Varying an antibody against steroid Delta-isomerase

The starting design is an antibody Fv that sits with its heavy CDR3 loop against a largely hydrophobic patch of steroid Delta-isomerase. All structures and effects on binding here are computed predictions, not measurements.

Target sequence: MSAQTPERLCTLFTECFGAGDLDALVALYEDQAVLLPQPGHMARGRVAIRASLAAFLAMKGSFRMSPPRVIQGDGIALLFADWTLDAVGPDGSSINLAGQTTDVARRQPDGRWLYAIDSPFGVAGIG

Starting design: VH: QVELVQSGAEVKKPGESLKISCKGSGYDFTLSDIGWVRQAPGKGLEWMGIIYTADSQTRYSPSFQGQVTISADKSISTAYLQWSSLKASDTAMYYCARILGWFGFLPMLYWGQGTLVTVSS VL: DIALTQPASVSGSPGQSITISCTGTSSNIGRGNYVSWYQQHPGKAPKLMIYEVKKRPSGVSNRFSGSKSGNTASLTISGLQAEDEADYYCSSFDVSTLQRVFGGGTKLTVL

Predicted complex (target, then binder):
Amino acid sequence: MSAQTPERLCTLFTECFGAGDLDALVALYEDQAVLLPQPGHMARGRVAIRASLAAFLAMKGSFRMSPPRVIQGDGIALLFADWTLDAVGPDGSSINLAGQTTDVARRQPDGRWLYAIDSPFGVAGIG
Amino acid sequence: QVELVQSGAEVKKPGESLKISCKGSGYDFTLSDIGWVRQAPGKGLEWMGIIYTADSQTRYSPSFQGQVTISADKSISTAYLQWSSLKASDTAMYYCARILGWFGFLPMLYWGQGTLVTVSS
Amino acid sequence: DIALTQPASVSGSPGQSITISCTGTSSNIGRGNYVSWYQQHPGKAPKLMIYEVKKRPSGVSNRFSGSKSGNTASLTISGLQAEDEADYYCSSFDVSTLQRVFGGGTKLTVL
Repeated sequence: MSAQTPERLCTLFTECFGAGDLDALVALYEDQAVLLPQPGHMARGRVAIRASLAAFLAMKGSFRMSPPRVIQGDGIALLFADWTLDAVGPDGSSINLAGQTTDVARRQPDGRWLYAIDSPFGVAGIG
Repeated sequence: QVELVQSGAEVKKPGESLKISCKGSGYDFTLSDIGWVRQAPGKGLEWMGIIYTADSQTRYSPSFQGQVTISADKSISTAYLQWSSLKASDTAMYYCARILGWFGFLPMLYWGQGTLVTVSS
Repeated sequence: DIALTQPASVSGSPGQSITISCTGTSSNIGRGNYVSWYQQHPGKAPKLMIYEVKKRPSGVSNRFSGSKSGNTASLTISGLQAEDEADYYCSSFDVSTLQRVFGGGTKLTVL
């Protein structure tokens, strides 16, 4: 599946997460995309992003994301959304997490949209 | 069962090198990060730094930058803390702690038992 | 340096409530930063008591509660018991230095 709009990209992320489909999740990112999985840590490129997404999926949680607010320019978009994760950690402890993601999506030559920057904690996680 | 088992106590002289270990078991080592915390005798907890086990990136507290090396060997699920030249002021208890991946600003839920390092002439 | 300021000691009698403060700056407490609290008994590794300001991990008594206002976080222990006698540390993430920080610790004595 591919995103033909920036809004669709967020829907696909949620669907791929719910399916536990790591390959599909990674495919939503540009080759040189940047993911900030936590403050002070930058995962650049699909190899590093895959490792971070695998850790996220390993929590085996219920992930939800609001419909995004989108500011779209020519071939580029800012996406803002609220998300929650209700999960059990690898040791059985309960964790209940939430954040406000700020993302940049970019339209590809073939017309589909991919994440260029994924900042799950927005400005609060950047400093 | 999740465990972090640290190497045993060390007695060293100033100028010697040392590498202490923190072995994780009961979970996929690459899906959690390892932080290091120092506690000098009778003193509080001090953050030293973290290794992101998935990509081996490190981030040091400014007080410890250039003073220690944090590393990991993913093939044996082990993180390390290493000095090239110990000082008497390095005498302390050293803890490793597991930090949930993606949420490394969040709590340290599991701690190793600690490694006491004593540096004296 | 110690980035978060805690009182060096507090005391209370069994059954009473006490509060331990943890004061920092806008970069480490005041900007919605998450705050954790750790309990440490002598000779033991620290134990997580509170995370994300006020959440308790499974198995931690509801006698432990957390709050935050401005640049100050607080740990409140109600119904004090002898086993609560320990050292308590706050911790947060400083968004200006991108480092985790600890408070200096508070020794709780139960009289």

Numbering is sequential along each chain, and antibody residues are labelled heavy or light. At the centre, heavy W102 lies against target L35, P37, S52, F56 and P120, heavy F103 against target F56, M59, W83, L85, L97 and F121, and heavy F105 against target P39 and F121. Heavy D33 and D55 hydrogen-bond to target Q38 and H41 respectively. Each mutant is built on the best design so far, called the template.

Heavy D33->Y + heavy W102->I is predicted to compromise binding. The mutant cannot be placed reliably, so its contacts are unknown. It replaces both the partner of target Q38 and a broad hydrophobic ring, and either swap could be responsible.

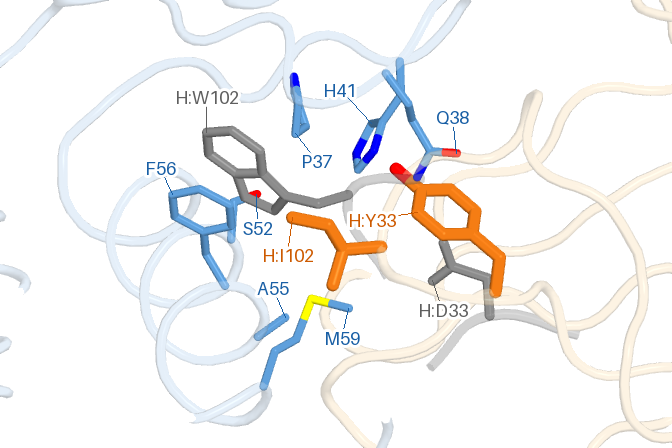
Heavy D33->Y + heavy W102->I laid onto the template's pose near target P37, Q38, S52 and F56, with old side chains gray, new ones orange and target residues blue. Each close-up shows one of several predicted models, with close polar atoms joined by dashes; a bond that most other predictions lack is treated as absent in the text.

Between the template and the heavy W102->F + light V95->F mutant, the better predicted binder is the mutant, by far. Heavy F102 rests on target A55, giving up tryptophan's wider contacts and its hydrogen bond to the target S52 backbone. Light V95 only grazes target A124 and G127, whereas phenylalanine packs against target P39 and A124. The added nonpolar contact plausibly helps, though neither swap is tested alone. Both enter the template.

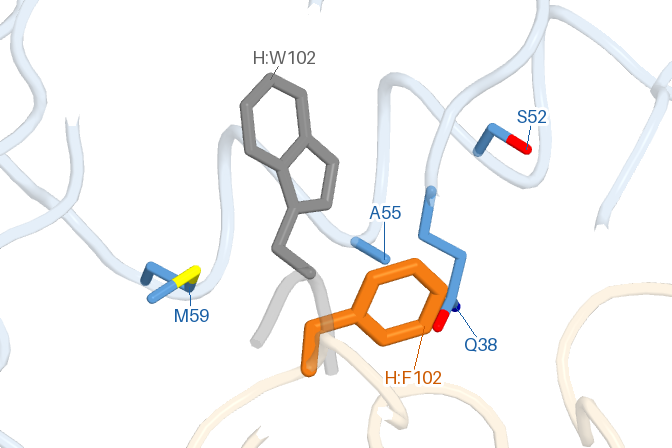
Heavy W102->F, with the old binder laid onto the new pose, near target Q38, S52, A55 and M59.

With heavy L100->K + light K54->S, the modelled hold on the target is tighter. Heavy K100 keeps leucine's contact with target I95 and adds a salt bridge to target D91 and a hydrogen bond to target S93. A hydrocarbon stem with a charged tip seems to suit this mixed surface. Light position 54 makes no lasting contact either way, but could contribute indirectly. Both swaps are carried forward.

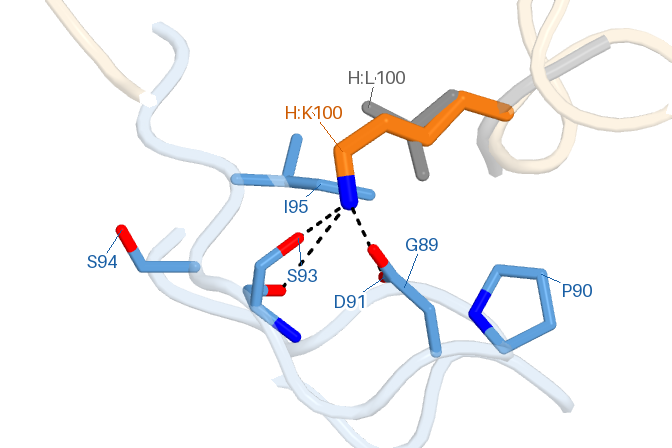
Heavy L100->K beside target P90, D91, S93 and I95.

Relative to the template, heavy D33->K + heavy F102->Y sharply lowers predicted affinity. In the template, heavy D33 bonds to target Q38, and heavy F102 now lies among target P37, S52, A55 and M59. The mutant has no dependable pose. Reversing a charge or burying a hydroxyl could each be costly, and neither swap is kept.

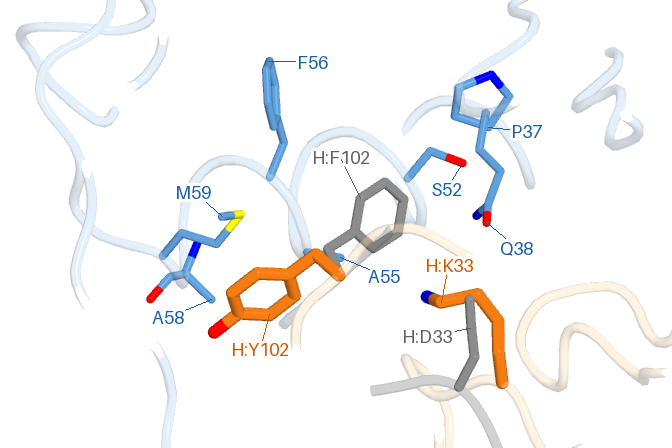
Heavy D33->K + heavy F102->Y near target P37, Q38, S52, A55 and M59.

In the model, heavy D33->L + light Y34->F appears neutral. Leucine cannot hydrogen-bond to target Q38 and only brushes it. Light F34 loses tyrosine's bond to the target N96 backbone but stays against target L97, while heavy L106 gains contact with target I95. Neither hydrogen bond seems essential, and the template stands.

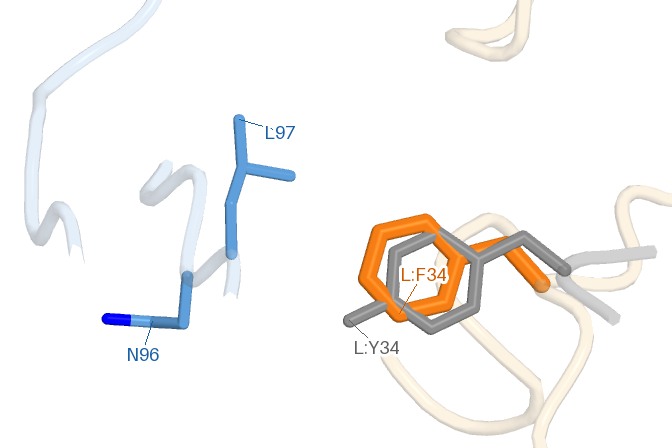
Light Y34->F beside target N96 and L97.

Of the template and the heavy Y110->F + light Y34->F mutant, neither is predicted to bind better. Heavy Y110 rests on target P90, while phenylalanine only skims target P90 and D91. Light F34 again keeps its contact with target L97. Both hydroxyls look dispensable, but the swaps are not adopted.

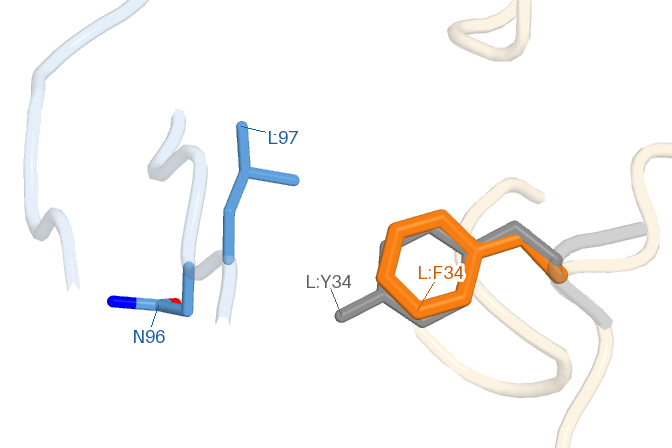
Light Y34->F with target N96 and L97.

After light Y51->V + light F93->W, the predicted hold is much looser. Light Y51, a framework residue, packs against and hydrogen-bonds to target S93 and S94, whereas the short valine makes no stable contact. Light W93, though larger, loses most of phenylalanine's contact with target P39. The salt bridge from heavy K100 also disappears. Either swap may cause the harm, and both are dropped.

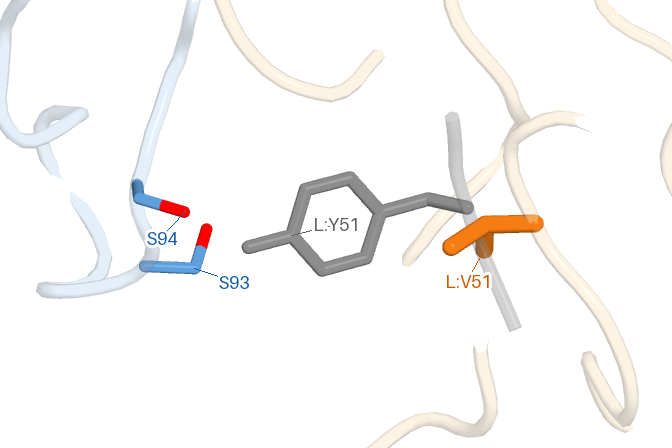
Light Y51->V beside target S93 and S94.

Against the template, light Y34->H keeps predicted affinity near baseline. Tyrosine bonds to the target N96 backbone and leans on target L97, while histidine scarcely reaches either. Heavy L106 again picks up target I95, perhaps compensating. The position seems tolerant of different rings, and the template is unchanged.

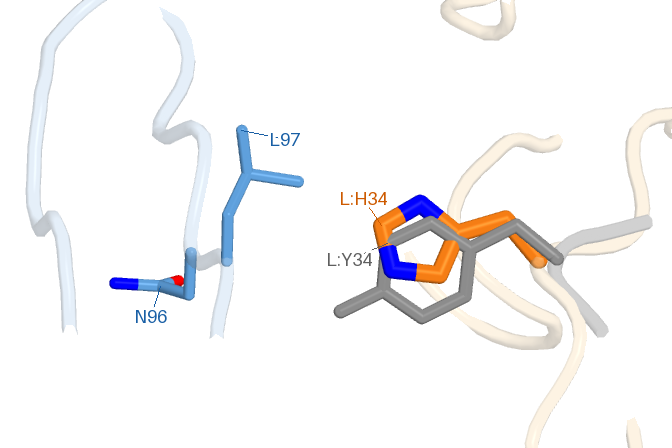
Light Y34->H beside target N96 and L97.

By the calculation, light E52->K severely compromises binding. Glutamate hydrogen-bonds to the target N96 backbone, while lysine only grazes that residue. Heavy K100 trades its contacts with target D91 and I95 for a bond to the target S94 backbone. One reading is that another positive charge unsettles the nearby lysine. The swap is set aside.

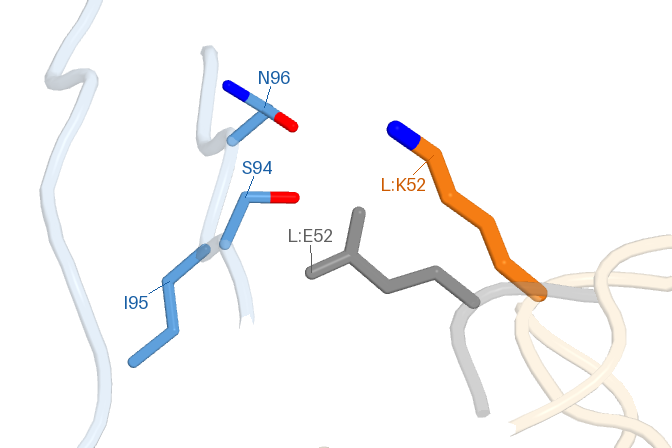
Light E52->K beside target S94, I95 and N96.

Between the template and the heavy D55->G + heavy F105->L mutant, the prediction strongly favors the template, which stays. No trustworthy pose emerges for the mutant. Glycine removes the side chain that bonds to target H41, and leucine replaces a ring lying against target P39, L97 and F121. The two losses cannot be weighed separately.

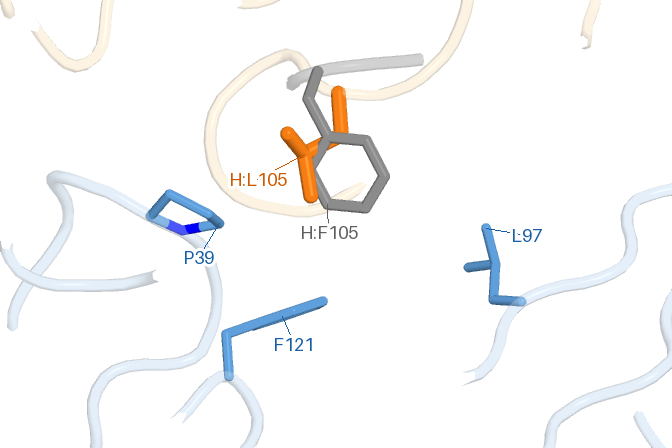
Heavy F105->L laid onto the template's pose near target P39, L97 and F121.

With light E52->M, the expected hold is tighter. Methionine gives up the bond to the target N96 backbone and packs against target I95, while heavy F103 regains contact with target W83 and L85. Since lysine and methionine both forfeit that bond, its loss alone cannot explain the lysine result. An uncharged, flexible side chain seems a better neighbor for the target's isoleucine. This mutant becomes the template.

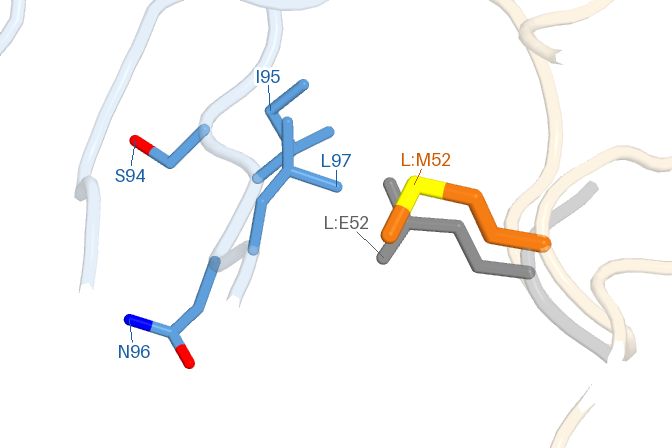
Light E52->M beside target S94, I95, N96 and L97.

Compared with this template, light S58->V leaves computed affinity about the same. Both residues hydrogen-bond to target D91 through their own backbone, which probably explains why the side chain matters little. Serine stays.

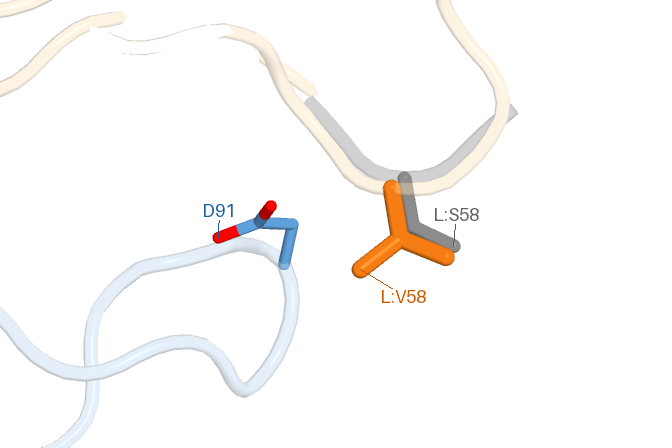
Light S58->V beside target D91.

Heavy L31->W + heavy K100->I is predicted to weaken binding greatly. Heavy L31 sits on target A54 and A55, whereas tryptophan reaches target A58, M59 and P90. Heavy K100 has only glancing contacts in this template, so a broken salt bridge is no ready explanation, and isoleucine actually gains contact with target I95. However, heavy P107 and L109 lose their respective contacts with target P90 and D91. The swaps may disturb the fit along that loop, and neither is kept.

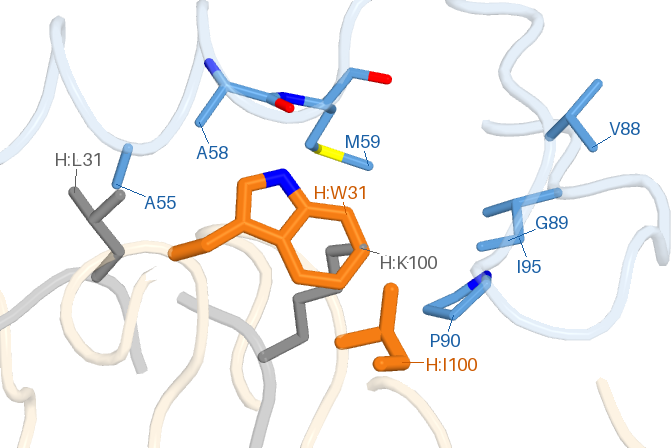
Heavy L31->W + heavy K100->I near target A55, A58, M59, P90 and I95.

Of the template and the heavy Y110->G + light S96->N mutant, the better predicted binder is the template. Glycine loses tyrosine's faint contact with target P90, while light position 96 just brushes target G127 either way. Heavy P107, heavy L109 and light Y51 also lose packing against target P90 or D91. Glycine may loosen the base of heavy CDR3, though its effect is not isolated. Both swaps are left out.

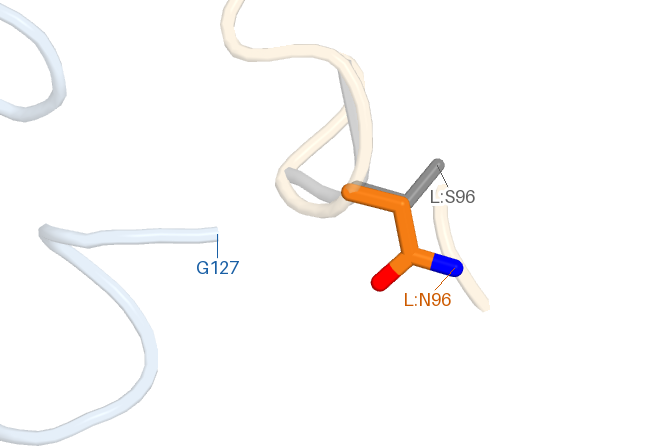
Light S96->N beside target G127.

The best design overall carries heavy W102->F + heavy L100->K + light V95->F + light K54->S + light E52->M. It is predicted to bind far better than the start, with a confidently modelled interface.

Final design: VH: QVELVQSGAEVKKPGESLKISCKGSGYDFTLSDIGWVRQAPGKGLEWMGIIYTADSQTRYSPSFQGQVTISADKSISTAYLQWSSLKASDTAMYYCARIKGFFGFLPMLYWGQGTLVTVSS VL: DIALTQPASVSGSPGQSITISCTGTSSNIGRGNYVSWYQQHPGKAPKLMIYMVSKRPSGVSNRFSGSKSGNTASLTISGLQAEDEADYYCSSFDFSTLQRVFGGGTKLTVL

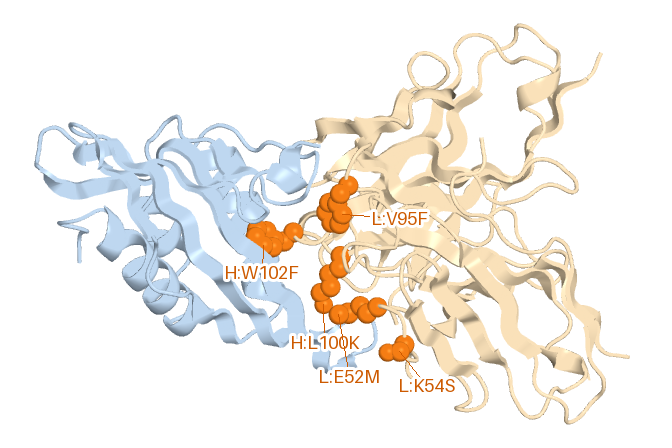
The final complex, with the target pale blue, the binder pale orange and side chains that differ from the start as orange spheres.

For this target, the predictions favor an aromatic core: phenylalanines at heavy 102, 103 and 105 against the surface around target F56 and F121, and at light 93 and 95 against target P39. Along the target stretch from P90 to I95, they favor tyrosine at light 51 for packing and hydrogen bonds, nonpolar methionine at light 52, and undisturbed contacts from heavy P107 and L109. The preferred design also has leucine at heavy 31, aspartate at heavy 55 facing target H41, and lysine at heavy 100, although its salt bridge does not persist. Light 34 and 58 tolerate the swaps tried.

The clearest thing to avoid is lysine at light 52. With less certainty, because the swaps come in pairs, the predictions also disfavor removing the rings at heavy 102, 105 and 110 or light 51, enlarging heavy 31 or light 93 to tryptophan, and placing lysine or tyrosine at heavy 33.